User: The target is a YhcH/YjgK/YiaL family protein from unclassified Coraliomargarita.

Its sequence: MLYGKLDTPSTYLPLLGHPIWEEALNALRQLDAGSPLGVQELRGKDMFINVHTYDTLIESDCRFEGHRDMIDVQYIIQGGEYVDWMLKSELLQDGSYQEATDFQYYKTPTRRLSTRVHLRAGYFAIFFPEDGHRPQLSDGVAPSVYKAVVKINRALLD

The starting nanobody: QVQLQESGGGLVQAGGSLRLSCAASGSLFGNHAMGWYRQAPGKQRELVAAIHGSLSAIYANSVKGRFTISRDNAANTVYLQMNSLKPEDTAVYYCNVFILIRSDLEESYWGQGTQVTVSS

This is the structural model for those sequences.
Amino acid sequence: MLYGKLDTPSTYLPLLGHPIWEEALNALRQLDAGSPLGVQELRGKDMFINVHTYDTLIESDCRFEGHRDMIDVQYIIQGGEYVDWMLKSELLQDGSYQEATDFQYYKTPTRRLSTRVHLRAGYFAIFFPEDGHRPQLSDGVAPSVYKAVVKINRALLD
Amino acid sequence: QVQLQESGGGLVQAGGSLRLSCAASGSLFGNHAMGWYRQAPGKQRELVAAIHGSLSAIYANSVKGRFTISRDNAANTVYLQMNSLKPEDTAVYYCNVFILIRSDLEESYWGQGTQVTVSS
Repeated sequence: MLYGKLDTPSTYLPLLGHPIWEEALNALRQLDAGSPLGVQELRGKDMFINVHTYDTLIESDCRFEGHRDMIDVQYIIQGGEYVDWMLKSELLQDGSYQEATDFQYYKTPTRRLSTRVHLRAGYFAIFFPEDGHRPQLSDGVAPSVYKAVVKINRALLD
Repeated sequence: QVQLQESGGGLVQAGGSLRLSCAASGSLFGNHAMGWYRQAPGKQRELVAAIHGSLSAIYANSVKGRFTISRDNAANTVYLQMNSLKPEDTAVYYCNVFILIRSDLEESYWGQGTQVTVSS
């Protein structure tokens, strides 16, 4: 998991100069409050940006999730939320893996051993396939978020 | 399925006002936003404003301070009050419902559009 601020390159130095990471970062830099909701492909199904918006949730309604093939670059355009992080290997699967959308839910841990990051306007987090994450949690300030997720097939980084 | 009915478009002089409305028929479940997009000839469709069930709203920078989005949750109706209209606001305005099915999975529903024309 990487946590950075888009206007502060020193927070994501290892990503700079790589064509795939530069494409993702440039897509985020072009976003503003008028950006349309929904999916826009960058490299077909292997790389796309999904812009969406929602009311944030109370903790009991938030669920841990993970992906097998796709990397998430989660970026806040407006508003804010908490996202909890825990290694996927420390989580128990909750139901079946949804192959068509590359999606797995995980059971809420019996102990709170997760790390919490605060995503707000201009900040992003990167969740790799080994990273479990629990997004959408209210930060007690912003009632909703306007958010972009760049999805990157990990095979593009091989 | 969600069906959307827009109204309130038309011709108005620069500096004038219009109020758009859009009623949704069908079931709206879960986390959703209702809102407005616009598309001028030769341009891409852009988000104008959206509003959640919580009444939290987002606005494009080009309309902040001039446009106000509101909703009647009981009627599943969204309104766009457009004040201080400019010729560059001329576009087809589309009602939209954006429904979050899962944290990373959404569906959108669109109206047929209503023309707004602002003359100088």

Where is the binding site?

Expert: It centres on the target strand from Asn50 to Asp55, with neighbouring strands and the loops carrying Leu37 and Phe103. All three binder CDRs and some framework residues reach it. Numbering is sequential along each chain, not an antibody scheme. All structures and outcomes here are computed, not measured.

User: Taking the starting design as the template, what does E106I do?

Expert: This candidate is predicted to bind far worse. In CDR3, Glu106 hydrogen-bonds to target Asn50 and His52, which isoleucine only grazes. A branched, nonpolar side chain may fit this polar spot poorly.

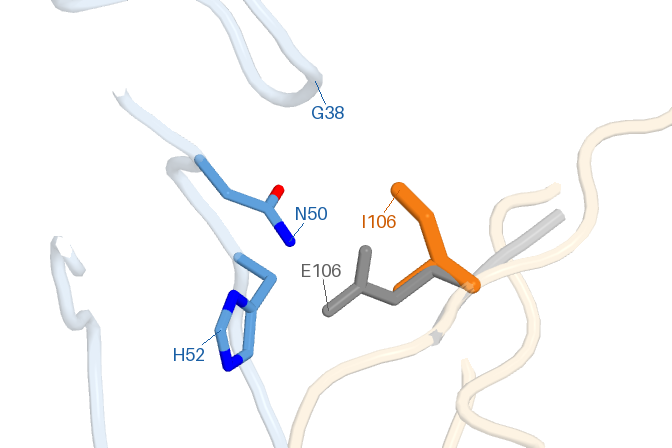
E106I near target Gly38, Asn50 and His52, with the old side chain gray, the new one orange and target residues blue. In every panel, a dashed line is a polar contact in that particular model; the text follows the consensus of the predictions, so the two can differ.

User: What about I58R/R102G?

Expert: Predicted binding is far worse. In the template, CDR2's Ile58 rests against target Gln78 and Tyr146, while CDR3's Arg102 hydrogen-bonds to target Gln98 and Thr101 and lies against Phe103 and Tyr105. The candidate cannot be placed reliably, so its contacts are unknown, and neither edit can be singled out.

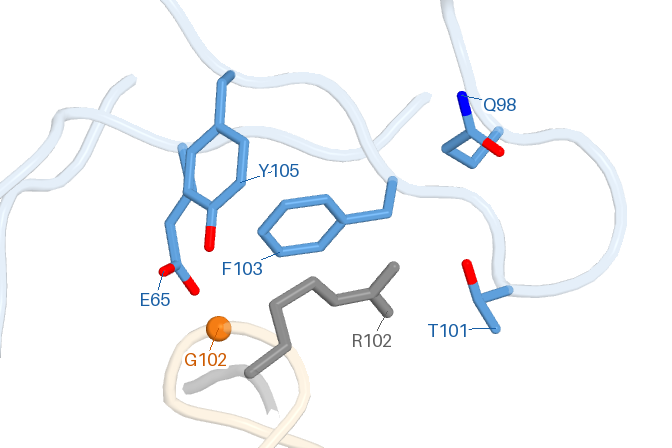
R102G with target Glu65, Gln98, Thr101, Phe103 and Tyr105.

User: And R102F?

Expert: It is predicted to bind far worse. Phenylalanine keeps the packing with target Phe103 and Tyr105 but loses both hydrogen bonds. Binder Asp104 also leaves target Phe103, gains a backbone hydrogen bond to Asn50 and approaches the like-charged Asp72, suggesting that the ring disturbs the loop.

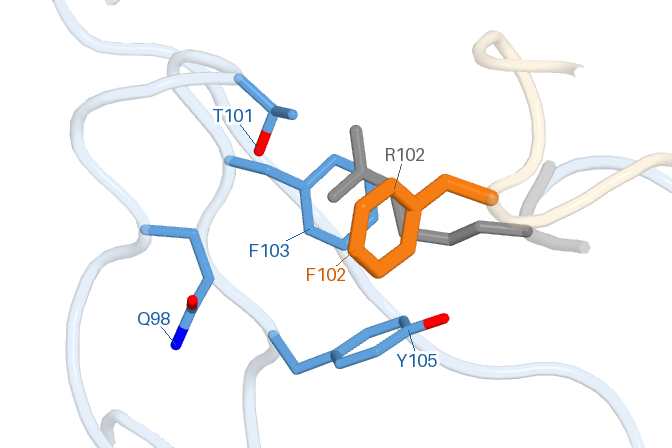
R102F with target Gln98, Thr101, Phe103 and Tyr105.

User: How does I58F fare?

Expert: Worse, the prediction says. The ring meets target Ala33 instead of Gln78 and Tyr146. Binder Tyr37 loses its contact with target Pro36, and binder His52 its hydrogen bond to target Thr53. The binder seems to shift, and new contacts elsewhere apparently fail to compensate.

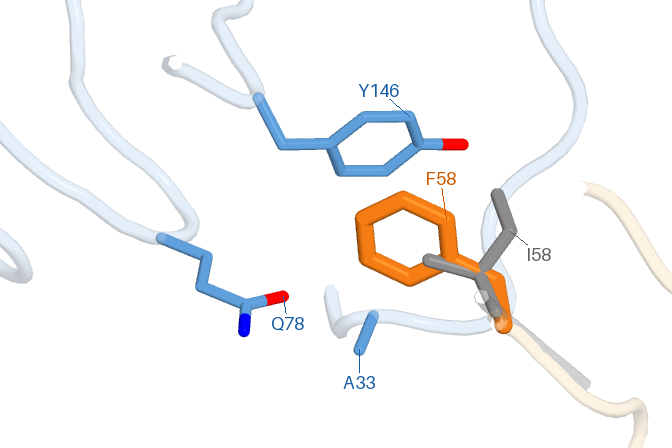
I58F with target Ala33, Gln78 and Tyr146, the old binder overlaid on the new pose.

User: What happens with S54L/S103I?

Expert: Predicted binding is about the same, so the template stays. CDR2's Ser54 hydrogen-bonds to target Asp55, and CDR3's Ser103 to target Glu65. Their replacements pack against those residues instead, with Ile103 also reaching target Tyr54 and Phe103. Added packing may offset the lost bonds.

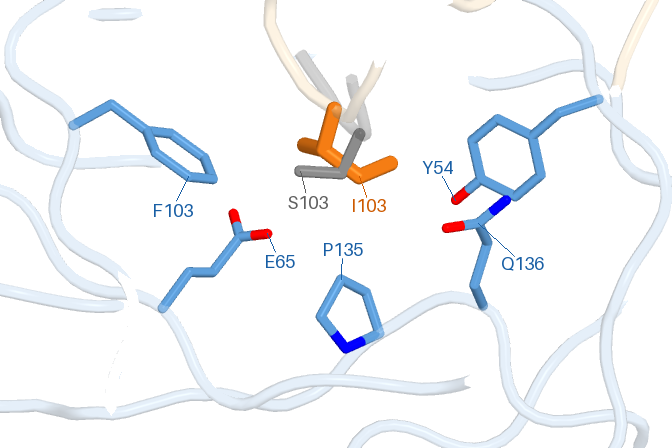
S103I with target Tyr54, Glu65, Phe103, Pro135 and Gln136.

User: And S54F/R102G?

Expert: This pair is predicted to bind far worse. It removes side chains that bond to target Asp55, Gln98 and Thr101, and no trustworthy pose emerges. Both candidates with Gly102 share that problem, so glycine may loosen CDR3, but each carries a second edit.

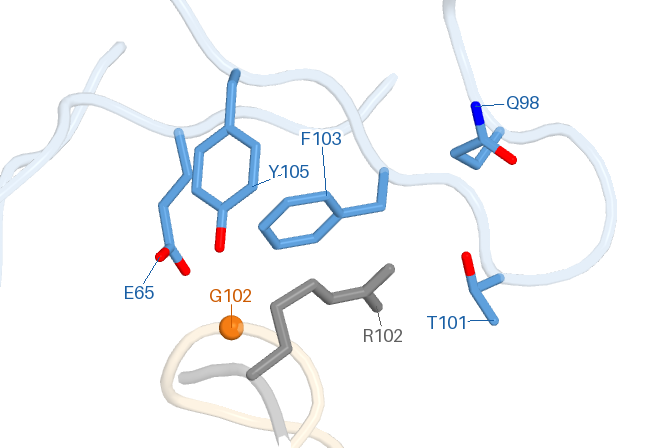
R102G beside target Glu65, Gln98, Thr101, Phe103 and Tyr105.

User: What does R102S do?

Expert: It leaves predicted binding essentially unchanged and is not kept. Serine gives up arginine's hydrogen bonds and only brushes target Tyr105. Those bonds therefore look dispensable, and phenylalanine's trouble may be its shape. Binder Asp104 nears target Asp72 here too, so that repulsion alone cannot explain R102F.

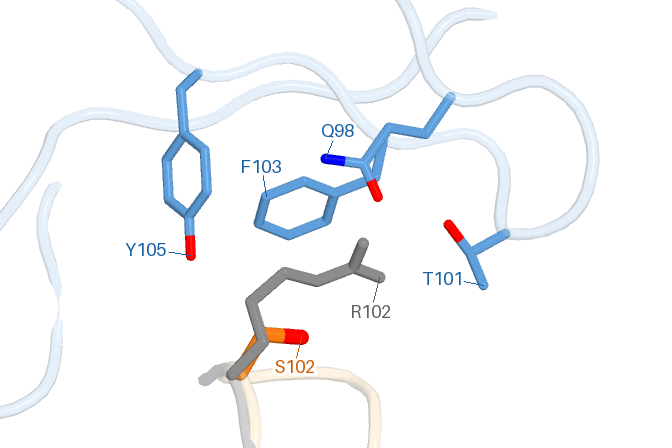
R102S with target Gln98, Thr101, Phe103 and Tyr105.

User: How about L100M/S108Q?

Expert: This candidate is predicted to bind better and becomes the template. In CDR3, Leu100 touches target Tyr54, whereas the longer, flexible methionine spans both that ring and target His52. Binder Ser108 has no stable contact, but glutamine reaches the backbone of target Leu37 with a hydrogen bond. Either gain in reach could be responsible.

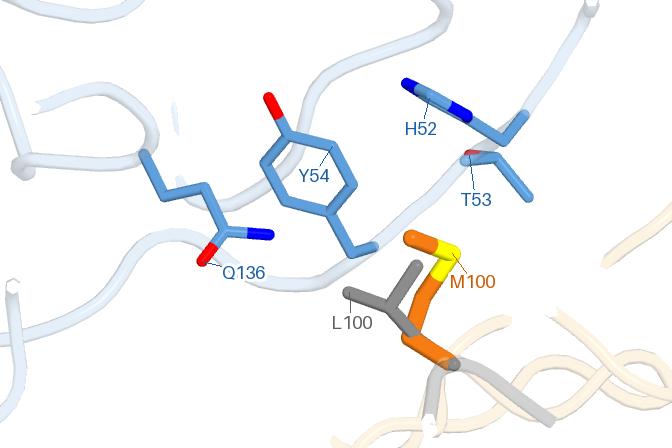
L100M with target His52, Thr53, Tyr54 and Gln136.

User: What comes of S54Y/S103T?

Expert: Binding is predicted to be far worse. Binder Tyr54 loses serine's bonds to target Asp55 and finds no steady partner. Thr103 keeps the bond to target Glu65 and adds packing with Pro135 and Gln136, but binder Met100 slips off target His52. Leaving Asp55 is a plausible cost, though the edits are not tested apart.

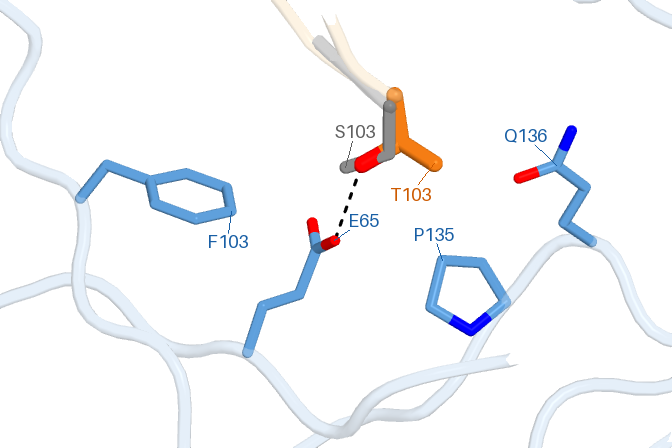
S103T with target Glu65, Phe103, Pro135 and Gln136.

User: And I58R/M100L?

Expert: It is predicted to bind worse. Arg58 keeps contact with target Tyr146 and hydrogen-bonds to the backbones of Asp32 and Ser35, while binder His52 trades its bond with target Thr53 for one with Asp55. Restoring Leu100 gives up the contact with target His52. Either the CDR2 rearrangement or that loss may matter.

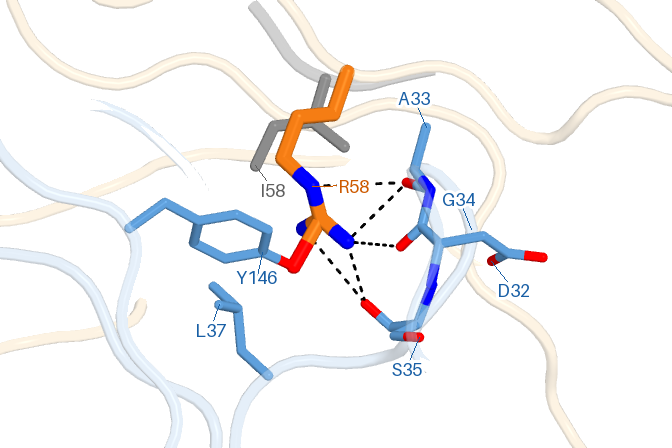
I58R with target Asp32, Ala33, Ser35 and Tyr146, the old binder overlaid on the new pose.

User: What does G53R do?

Expert: It is predicted to bind better and joins the template. This CDR2 position only skims target Asp55 as either glycine or arginine, so the contacts do not explain the gain. Attraction between opposite charges is one possibility.

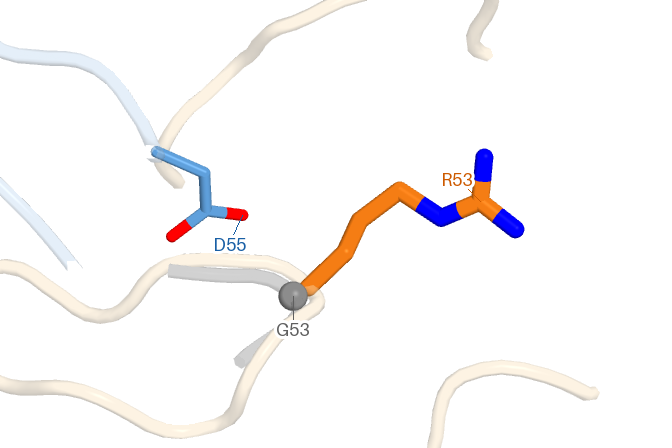
G53R with target Asp55.

User: And A57Y?

Expert: Predicted binding holds level, and Ala57 stays. This CDR2 residue bonds to target Gln78 through its backbone, which works with either side chain. The ring adds no target contact of its own.

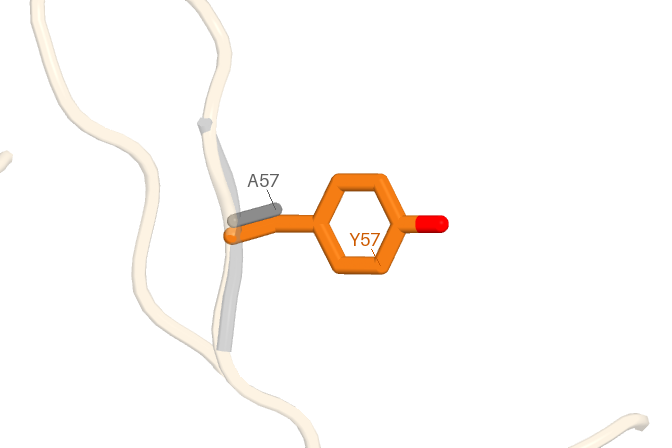
A57Y, with no target residue near enough to draw.

User: How does H52T/E106A fare?

Expert: The pair is predicted to bind better, and both edits enter the template. In CDR2, His52 bonds to target Thr53 and the Tyr54 backbone. The smaller threonine still leans on target Tyr54 but bonds to Asp55. Ala106 drops glutamate's bond to target Asn50, which the backbone of binder Asp104 now engages. Neither edit can be credited alone, but Glu106 is evidently not essential here, so E106I may reflect isoleucine's bulk.

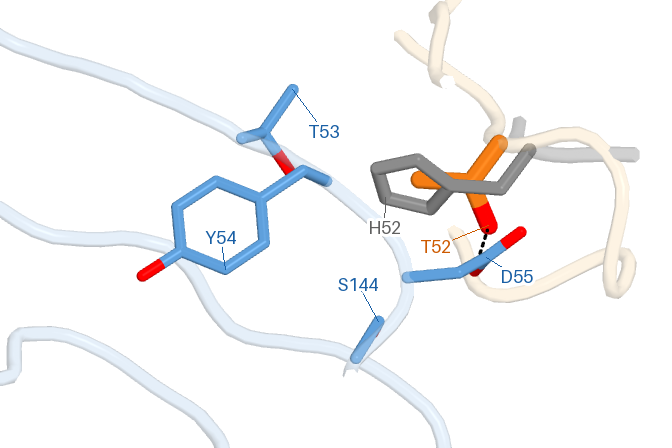
H52T with target Thr53, Tyr54, Asp55 and Ser144.

User: What about D104Y?

Expert: It is predicted to bind worse. In CDR3, tyrosine preserves aspartate's backbone bond to target Asn50 and its packing with Phe103, and adds hydrogen bonds to target Glu65, Asp72, Gln74 and His133. These contacts do not account for the decline, though stripping water from such polar groups may cost more than the bonds repay.

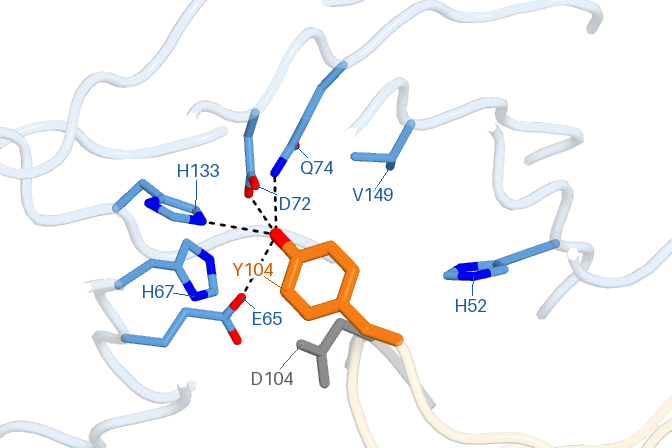
D104Y with target Glu65, His67, Asp72, Gln74, His133 and Val149.

User: And N31S/T52G?

Expert: The prediction is for worse binding. CDR1's Asn31 sits against target Tyr54 and Asp55 and bonds to the Asp55 backbone, while binder Thr52 engages the same pair. Serine and glycine hardly reach the target, so together they probably loosen the hold on this strand.

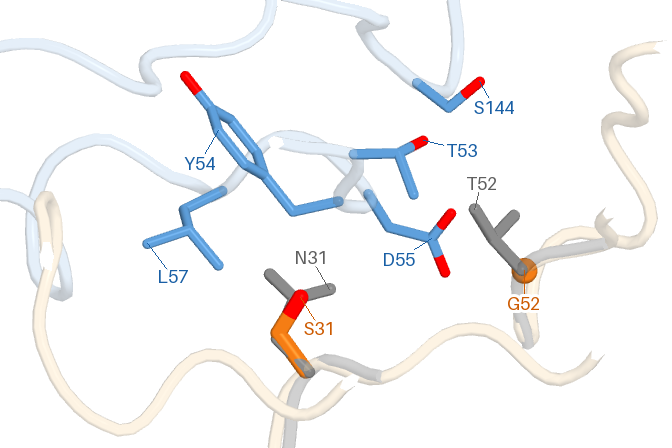
N31S/T52G with target Thr53, Tyr54, Asp55, Leu57 and Ser144.

User: What does I58W do?

Expert: It is predicted to bind about as well as the template, which keeps Ile58. Tryptophan retains target Tyr146, bonds to Thr53 and touches Gln78, Ser144 and Val145. However, binder Thr52 leaves target Tyr54, and binder Ala57 loses its bond to target Gln78. Gains and losses may cancel.

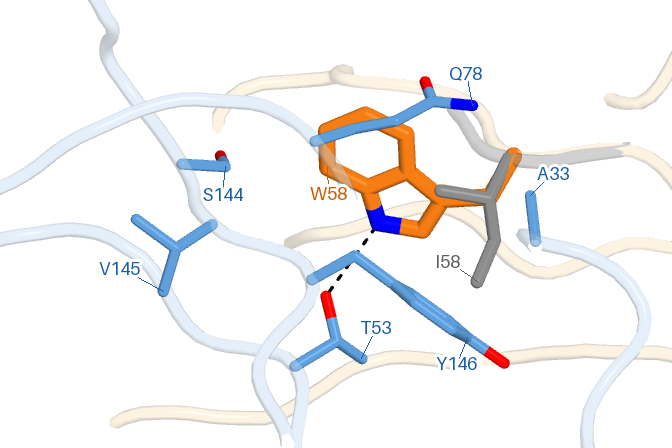
I58W with target Thr53, Gln78, Ser144, Val145 and Tyr146.

User: Which design is best overall?

Expert: The one carrying H52T/G53R/L100M/E106A/S108Q, which is predicted to bind far better than the start and has a confidently modelled interface.

Its sequence: QVQLQESGGGLVQAGGSLRLSCAASGSLFGNHAMGWYRQAPGKQRELVAAITRSLSAIYANSVKGRFTISRDNAANTVYLQMNSLKPEDTAVYYCNVFIMIRSDLAEQYWGQGTQVTVSS

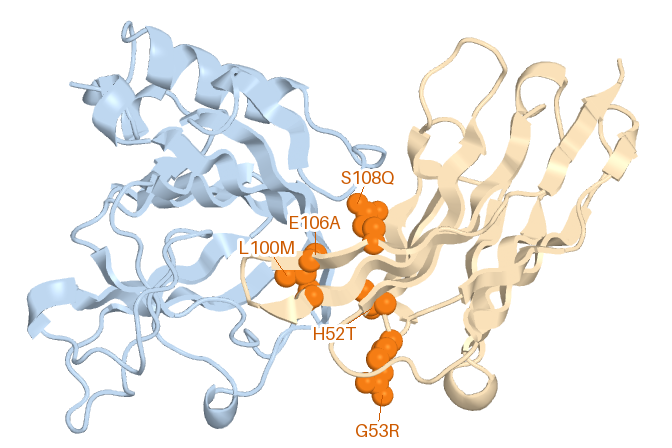
The final complex, with the target pale blue, the binder pale orange and side chains that differ from the start as orange spheres.

User: What does this target want from a binder?

Expert: The predictions favor compact polar side chains around target Tyr54 and Asp55, supplied by binder Asn31, Thr52 and Ser54, with arginine nearby at 53. They favor hydrophobic cover from binder Phe98 and Met100 over target His52, and from binder Ile58 against target Tyr146. Binder Tyr37 and Gln108 provide hydrogen bonds to the target Leu37 backbone, while binder Ser103 and Asp104 engage target Glu65 and Asn50. Position 102 accepts arginine or serine, and alanine suits 106 alongside Thr52.

They disfavor isoleucine at binder position 106, phenylalanine at 58 or 102, tyrosine at 104, and shrinking 31 and 52 together. Aromatics at 54, arginine at 58 and glycine at 102 are also suspect, though seen only in paired edits. Extra contacts alone do not ensure better predicted binding, especially when they displace existing ones.